Changes to a minibinder directed at a Methanosphaera DUF4440 protein

The target is a DUF4440 domain-containing protein from an unclassified Methanosphaera, possibly a single domain of it. The site spans several strands and their adjoining loops, and the binder is a 92-residue miniprotein. All structures here are models, and every statement about binding is a prediction drawn from them, not a measurement.

Target sequence: MGDTIKLKFDDNFEGEEKEVLNKLICLTRSICKKDIKNMSKLLHHKFILVRGSGRKELKQEFLRDIRKDVLHYVEATIKNPKINVDGDHATIDVKIYIKTRLSGAQVIWDLKSHFILKKKEEEGWLFREWDTT

Starting binder: MDEEFKEFIKEEIEEAKKEYGDNITYPVLAFSEDESAEEIAEKVEEEILKLIKEKNLSDKEIKQFREFLKTFFDNGFYEDAAQGMLIIFPNV

In silico complex, binder last:
């Protein structure tokens, strides 16, 4: 299959929740396709990735990591997202299975993920945080 | 490790074996809800070193495993192992 994103849930989301879900799909697809420009448009300027260890990466560090492609993202499976929208603030709690390649090996990650999004007047929903602890 | 991920990785292992062959596919599993990412990463290293010691691996396979370990630790990728990970080494 040519798709880089698989959805394993019933997509009954509407309105703002659907818009937030679509942003998650766009971000994960952009990561797998190494579309740095589109990733940057989806990320808040204060975006933080919190890795499983608790270490924080800033937006530019995260973009650099994807650009270097040492850990090569291939495919993501999005499972059972729970989305909450309150004004200009949204959260997503979701399991993401990430298929990657590293040094010739296939590595599949089970990432329990918490995303925080903020809605900006001109840009719409932007990712402020991705917590994988 | 949740049961849904367990089933998912079982399918992925079977797919890899079909593509690369049973006797040249080396799955390494590291899972824990209660262990730190560092502890899970140490288990990954232990299992890979065990494969190097116990299997009749080619020089190329050993080089791949050692290069994987160096890259995995030098870049801090072990920091993401908190929920679980599956590593599949095809014989290349």

Each variant is compared with the working design, the best so far. Changes always refer to binder residues.

R66K+E67K is predicted to improve binding and becomes the working design. Both positions lie in helix 3, where 66 has no lasting target contact and 67 only grazes target Ser103, before and after. The contacts do not explain the gain.

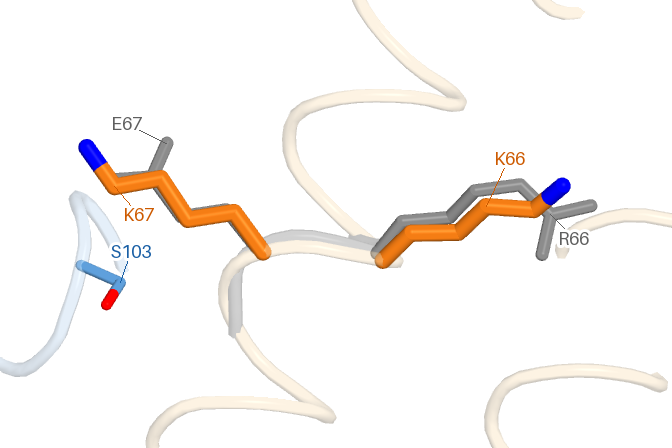
R66K and E67K near target Ser103, with old side chains in gray, new ones in orange and target residues in blue. These views use one predicted model apiece and draw its polar contacts as dashes; a bond that most other predictions lack is treated as absent in the text.

With T71D+F73L, also in helix 3, computed binding goes up, and both changes are kept. Asp71 retains threonine's hydrogen bond to target Ser103 but loses contact with target Leu102, while position 73 stays off the interface. Binder Gln64 gains a hydrogen bond to the backbone of target Gly104, so the benefit may be indirect.

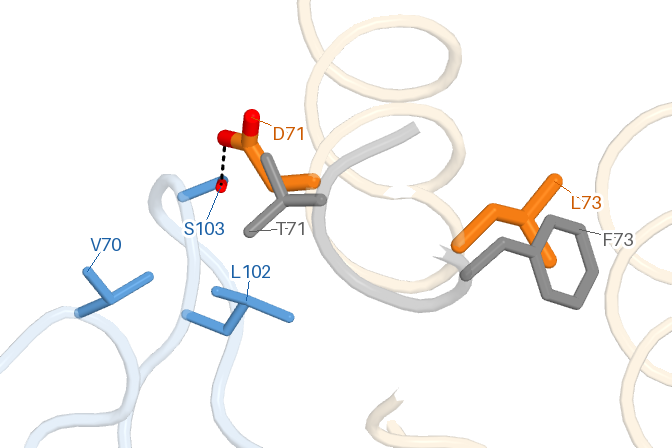
T71D and F73L with target Val70, Leu102 and Ser103.

D2R+M85L weakens predicted binding. Near the binder's N-terminus, Arg2 trades a salt bridge with target Lys95 for one with target Asp110. In the binder's strand, Leu85 meets target Val107 and Trp109 more closely than methionine does. Both look favorable, but binder Phe5 loses its backbone hydrogen bond to target Tyr97, which may offset them.

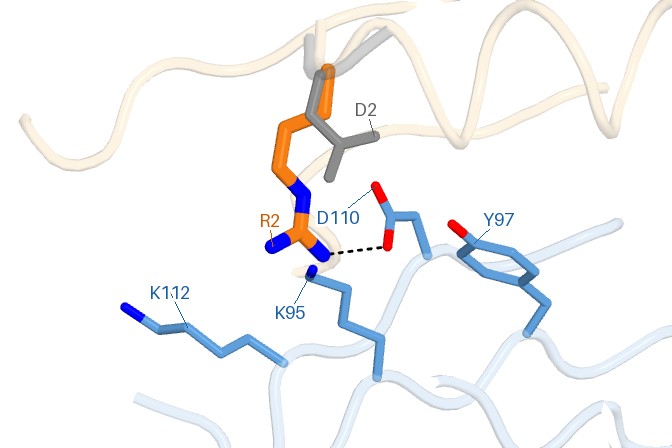
D2R with target Lys95, Tyr97, Asp110 and Lys112.

A82H+M85Y is predicted to impair binding severely. His82, in the loop before the binder's strand, settles against target Gly52, while Tyr85 only brushes target Val107 and Ile108. Binder Phe5 and Phe8 lose contact with target Trp109 and Thr77, respectively, suggesting that the added bulk shifts the fit.

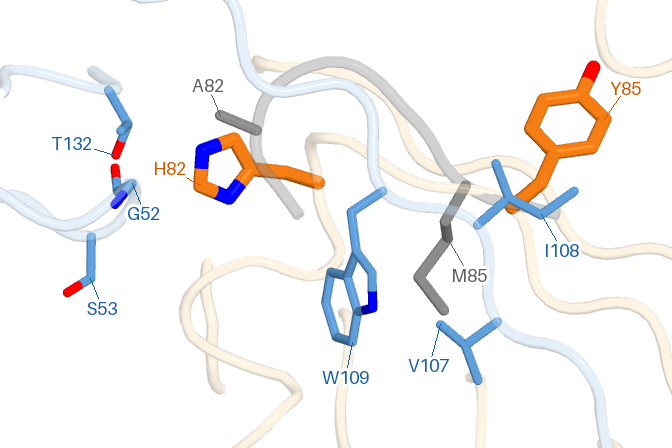
A82H and M85Y with target Gly52, Ser53, Val107, Ile108 and Trp109.

Computed binding goes down with E12Q+F89Y. In helix 1, Gln12 reduces a salt bridge with target Lys99 to a hydrogen bond, while Tyr89 rests on target Ala105 as phenylalanine does. The lost charge pair is a plausible cost, even though glutamine removes a repulsion with target Glu75.

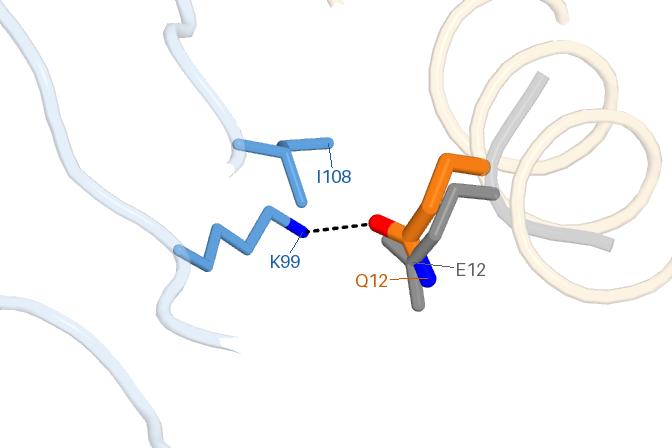
E12Q with target Lys99 and Ile108.

D80Y+A82H leaves predicted binding about the same and is not kept. In the binder's loop, Tyr80 replaces the salt bridge to target Arg51 with a hydrogen bond and lies against that arginine, Leu71 and Trp109. His82 hydrogen-bonds to the backbone of target Gly52. Its tolerance here points to Tyr85 as the likelier problem in A82H+M85Y, although Tyr80 could be compensating.

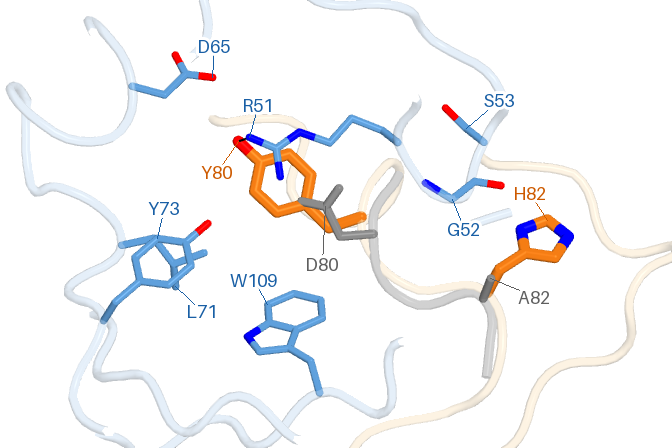
D80Y and A82H with target Arg51, Gly52, Leu71 and Trp109.

Predicted binding is much weaker with F5L+E79G+Q83R. In helix 1, Leu5 gives up phenylalanine's contacts with target Tyr97, Ile108 and Trp109. Gly79 loses the loop's hydrogen bonds to target Gly52 and Ser53. Arg83 forms a backbone hydrogen bond with target Asp110, apparently too little to repay losses in separate parts of the site.

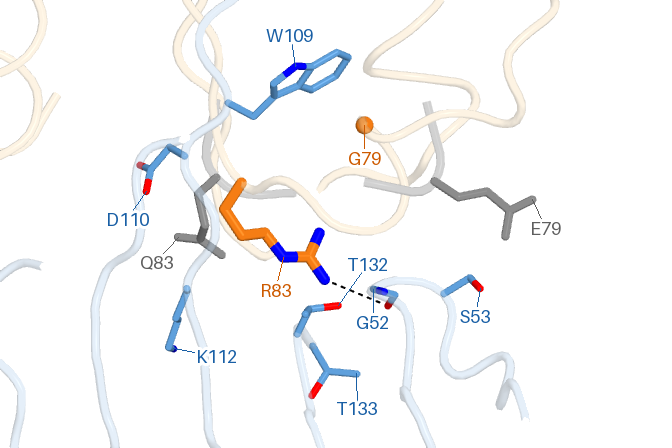
E79G and Q83R with target Gly52, Ser53, Trp109, Asp110 and Lys112.

E79K+I87F is predicted to impair binding. Binder Lys79 loses glutamate's hydrogen bonds to target Gly52 and Ser53, and its positive charge is probably ill suited to the nearby target Arg51 and Arg55. In the strand, Phe87 gains contact with target Val107, evidently without making up the difference.

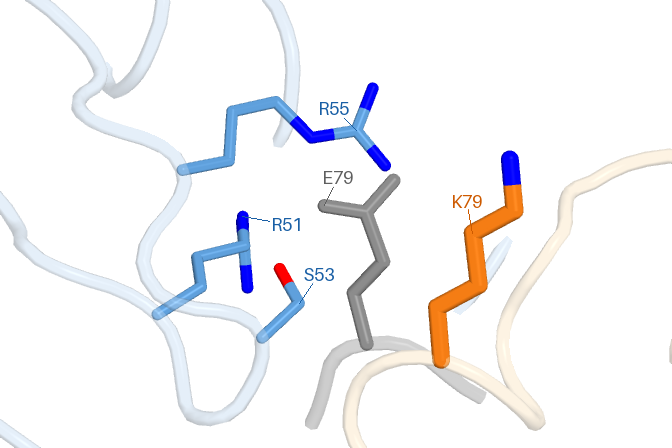
E79K with target Arg51, Ser53 and Arg55.

With F5Y+E11V+I87E, computed binding goes down sharply. The binder cannot be placed reliably, so its new contacts are unknown. Of the replaced residues, only Phe5 is closely engaged, with target Tyr97 and Ile108 through Asp110. An added hydroxyl might fit poorly there, but the other changes could equally be responsible.

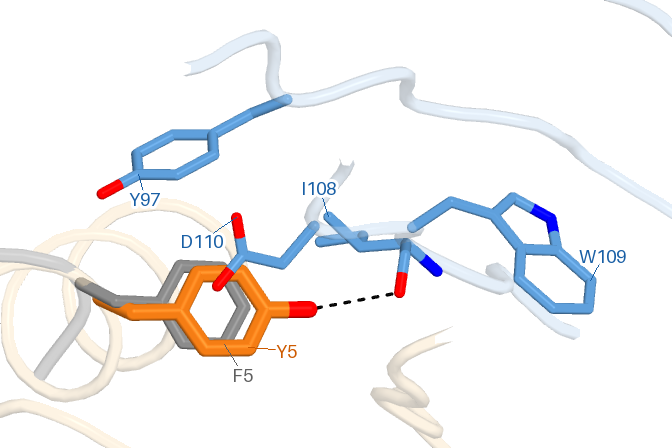
F5Y with target Tyr97, Ile108, Trp109 and Asp110.

D2S+L29F+F65R strengthens predicted binding and is carried forward. Ser2 gives up the salt bridge with target Lys95 but also removes a like charge beside target Asp110. Loop position 29 and helix position 65 make no lasting target contact. Binder Phe68, Phe77 and Met85 gain contacts with target Ser103, Trp109 and Val107, respectively, suggesting a closer fit that cannot be assigned to any one change.

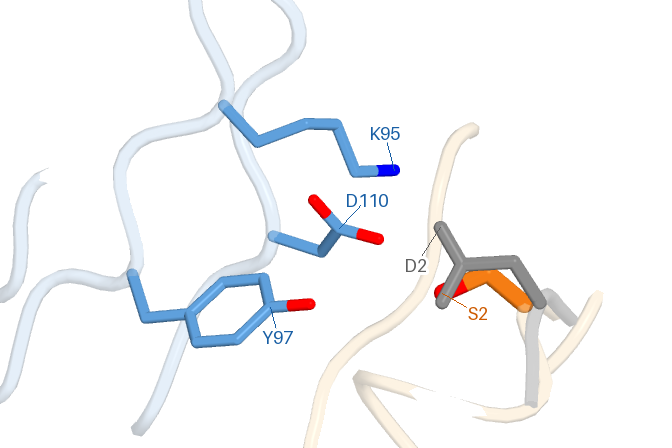
D2S with target Lys95, Tyr97 and Asp110.

Predicted binding is weaker with I9A+N75S+A82K. Ala9 in helix 1 loses a light touch on target Ile108, Ser75 in helix 3 withdraws from target Arg51 and Val70, and Lys82 just reaches target Gly52. These contacts are marginal, so the cost may come from the accompanying loss of hydrogen bonds from binder Phe5 and Gln64.

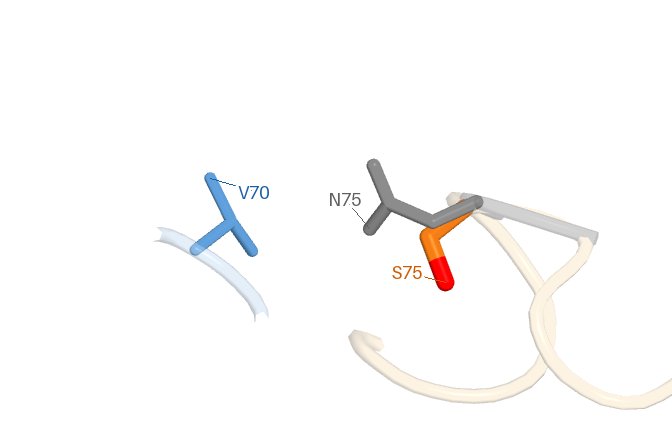
N75S with target Val70.

E79L+L86W is predicted to impair binding greatly. Leu79 still touches target Ser53 but loses the hydrogen bonds to it and Gly52, along with a salt bridge to target Arg55. In the strand, Trp86 keeps the backbone pairing with target Ile108 but loses leucine's snug contact with it. Either loss could contribute.

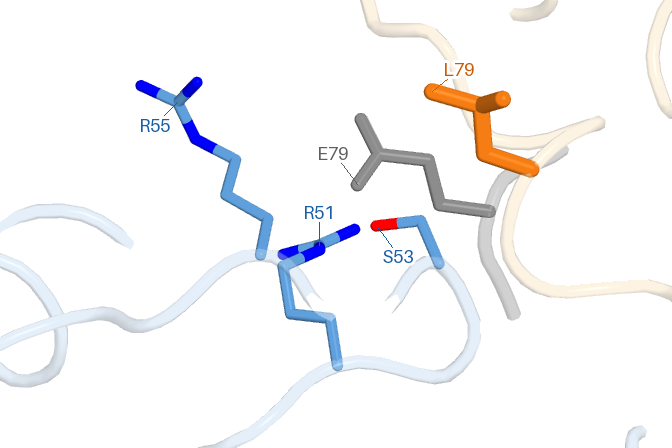
E79L with target Arg51, Ser53 and Arg55.

Computed binding is essentially unchanged by E61D+F77L, and the working design stays as it is. Position 61 in helix 3 is away from the target. In the loop after that helix, Leu77 keeps target Leu71 and Leu102 but lets go of Val70 and Trp109. A smaller nonpolar side chain seems adequate if it reaches both leucines.

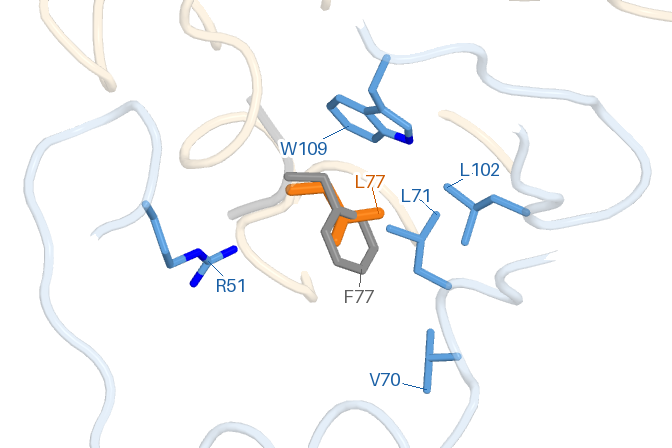
F77L with target Arg51, Val70, Leu71, Leu102 and Trp109.

F77Y+M85F lowers computed binding. Tyr77 keeps phenylalanine's contacts and adds hydrogen bonds to target Asp69 and the Val70 backbone, while Phe85 touches target Val107 and Trp109 as methionine does. These local contacts do not explain the decline, though binder Phe8, Gln64 and Asp80 lose contacts elsewhere.

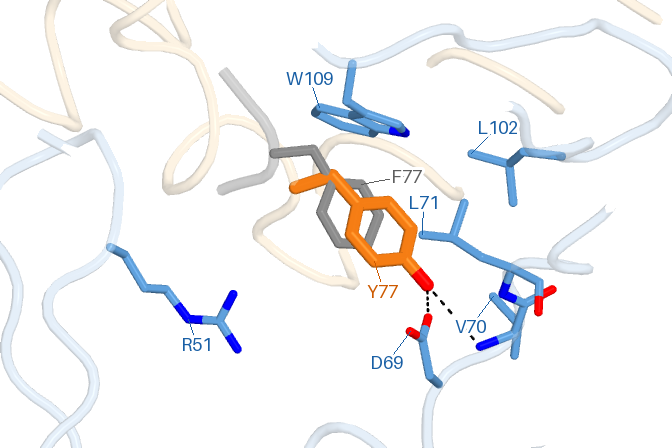
F77Y with target Asp69, Val70, Leu71, Leu102 and Trp109.

F72L+N75Q+D80N is predicted to impair binding. In helix 3, Leu72 keeps target Leu102 but loses Trp109. Gln75 moves onto target Val70 and Leu71, and binder Phe77 loses both, as well as Leu102, suggesting displacement. Asn80 reduces the salt bridge with target Arg51 to a hydrogen bond without the broader contact that tyrosine provides.

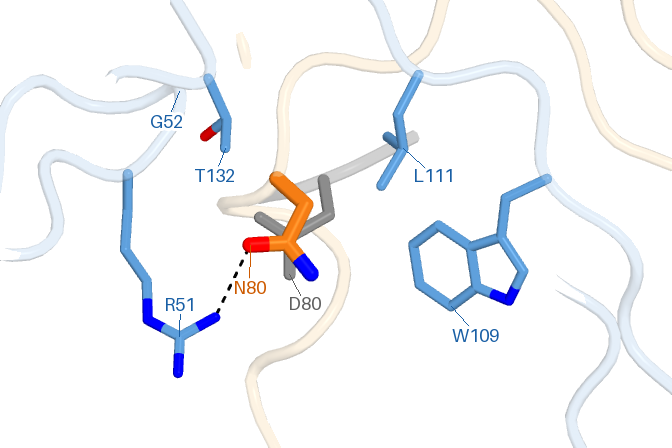
D80N with target Arg51, Gly52 and Trp109.

With E33P+K55N, predicted binding holds about level, and neither change is kept. Both positions lie in binder loops that stay clear of the target. The hydrogen bond from binder Gln64 merely moves from the backbone of target Gly104 to that of Ser103.

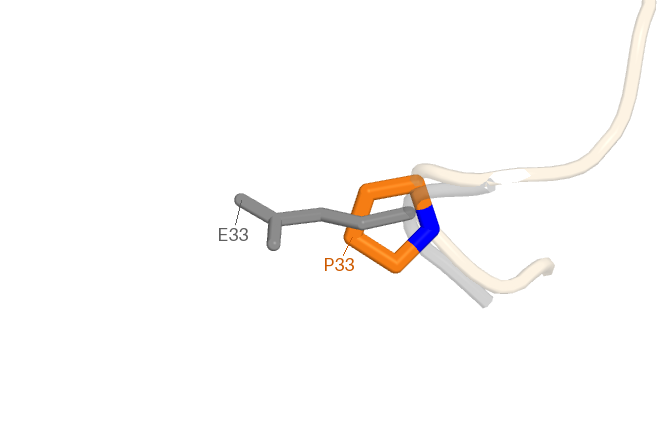
E33P, with no target residue close enough to be drawn.

Computed binding goes down with F68L+F77H. In helix 3, Leu68 keeps target Leu102 but loses Ser103, Ala105 and Val107. His77 hydrogen-bonds to target Asp69 while leaving Val70 and Leu102. Binder Phe72 also loses target Leu102, so thinner nonpolar cover around that residue is a likely cause.

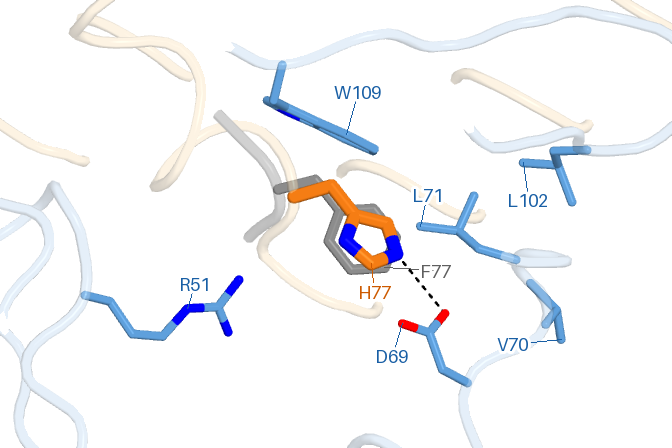
F77H with target Asp69, Val70, Leu71, Leu102 and Trp109.

F77I+E79M+L86F makes predicted binding far weaker. Ile77 retains only target Leu71, missing the Leu102 contact that leucine preserves. Met79 abandons target Gly52, Ser53 and Arg55 for Trp109, while Phe86 keeps its contacts with target Ile108. The loop probably suffers from losing nonpolar and polar anchors together.

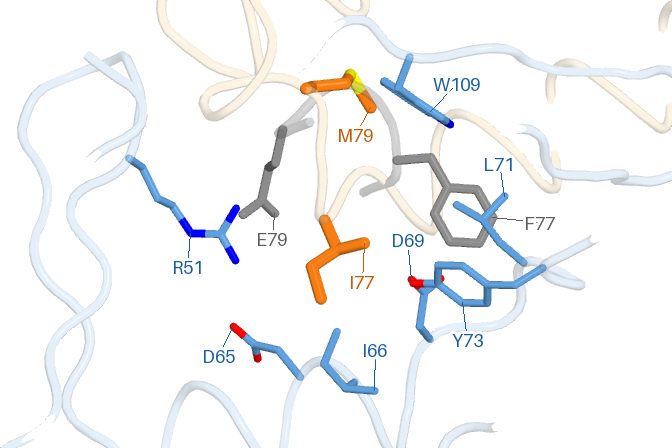
F77I and E79M with target Arg51, Asp69, Leu71 and Trp109, the old binder overlaid on the new pose.

A37Y+F77R is predicted to impair binding strongly. In helix 2, Tyr37 turns a glancing contact with target Ser53 into a firm one. Arg77 forms a salt bridge with target Asp69, but loses Val70 and Leu102 and brings a positive charge near target Arg51. Binder Phe5 also loses much of its contact. The charge likely suits this nonpolar patch poorly, though the effect of Tyr37 cannot be separated.

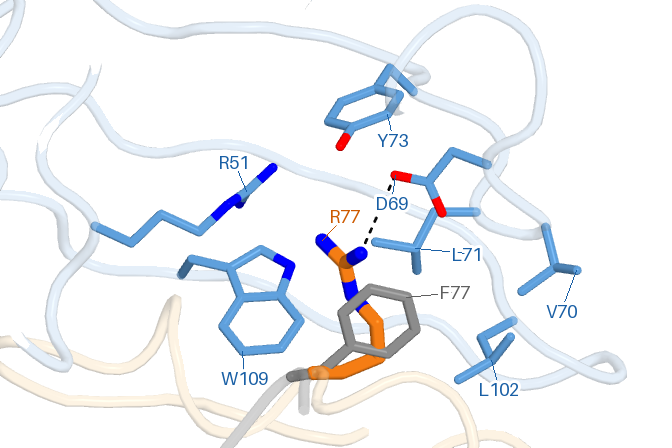
F77R with target Arg51, Asp69, Val70, Leu71, Leu102 and Trp109.

The best design overall combines R66K+E67K, T71D+F73L and D2S+L29F+F65R. Its predicted binding is much stronger than that of the starting binder, and its interface is modeled with confidence.

Final binder: MSEEFKEFIKEEIEEAKKEYGDNITYPVFAFSEDESAEEIAEKVEEEILKLIKEKNLSDKEIKQRKKFLKDFLDNGFYEDAAQGMLIIFPNV

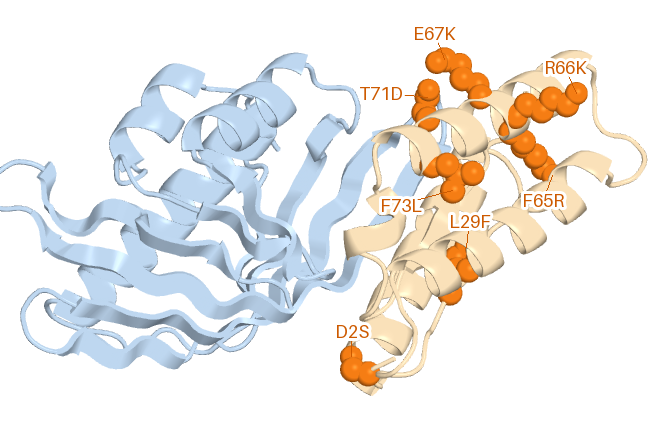
The final complex, with the target in pale blue, the binder in pale orange and side chains that differ from the start as orange spheres.

The predictions favor a binder whose backbone at Gly84, Leu86 and Ile88 pairs with target Asp110, Ile108 and Gln106, with nonpolar side chains on either side. Binder Phe5 and Phe8 cover target Tyr97 and Ile108, while Phe68, Phe72 and Phe77 surround target Leu102, with leucine apparently acceptable at 77. Among polar contacts, they favor binder Glu79 at target Gly52, Ser53 and Arg55, Glu12 at target Lys99, and aspartate or possibly tyrosine at 80 beside target Arg51. The gains come from changes at the rim or away from the interface, including a small neutral residue at 2 and an aspartate at 71 that keeps the hydrogen bond to target Ser103.

The predictions argue against replacing binder Phe5, Glu79 or Met85, placing larger aromatic residues at 86, or putting polar or charged groups at 77, even when these reach target Asp69. Because every variant combines changes, these preferences remain inferences about individual positions.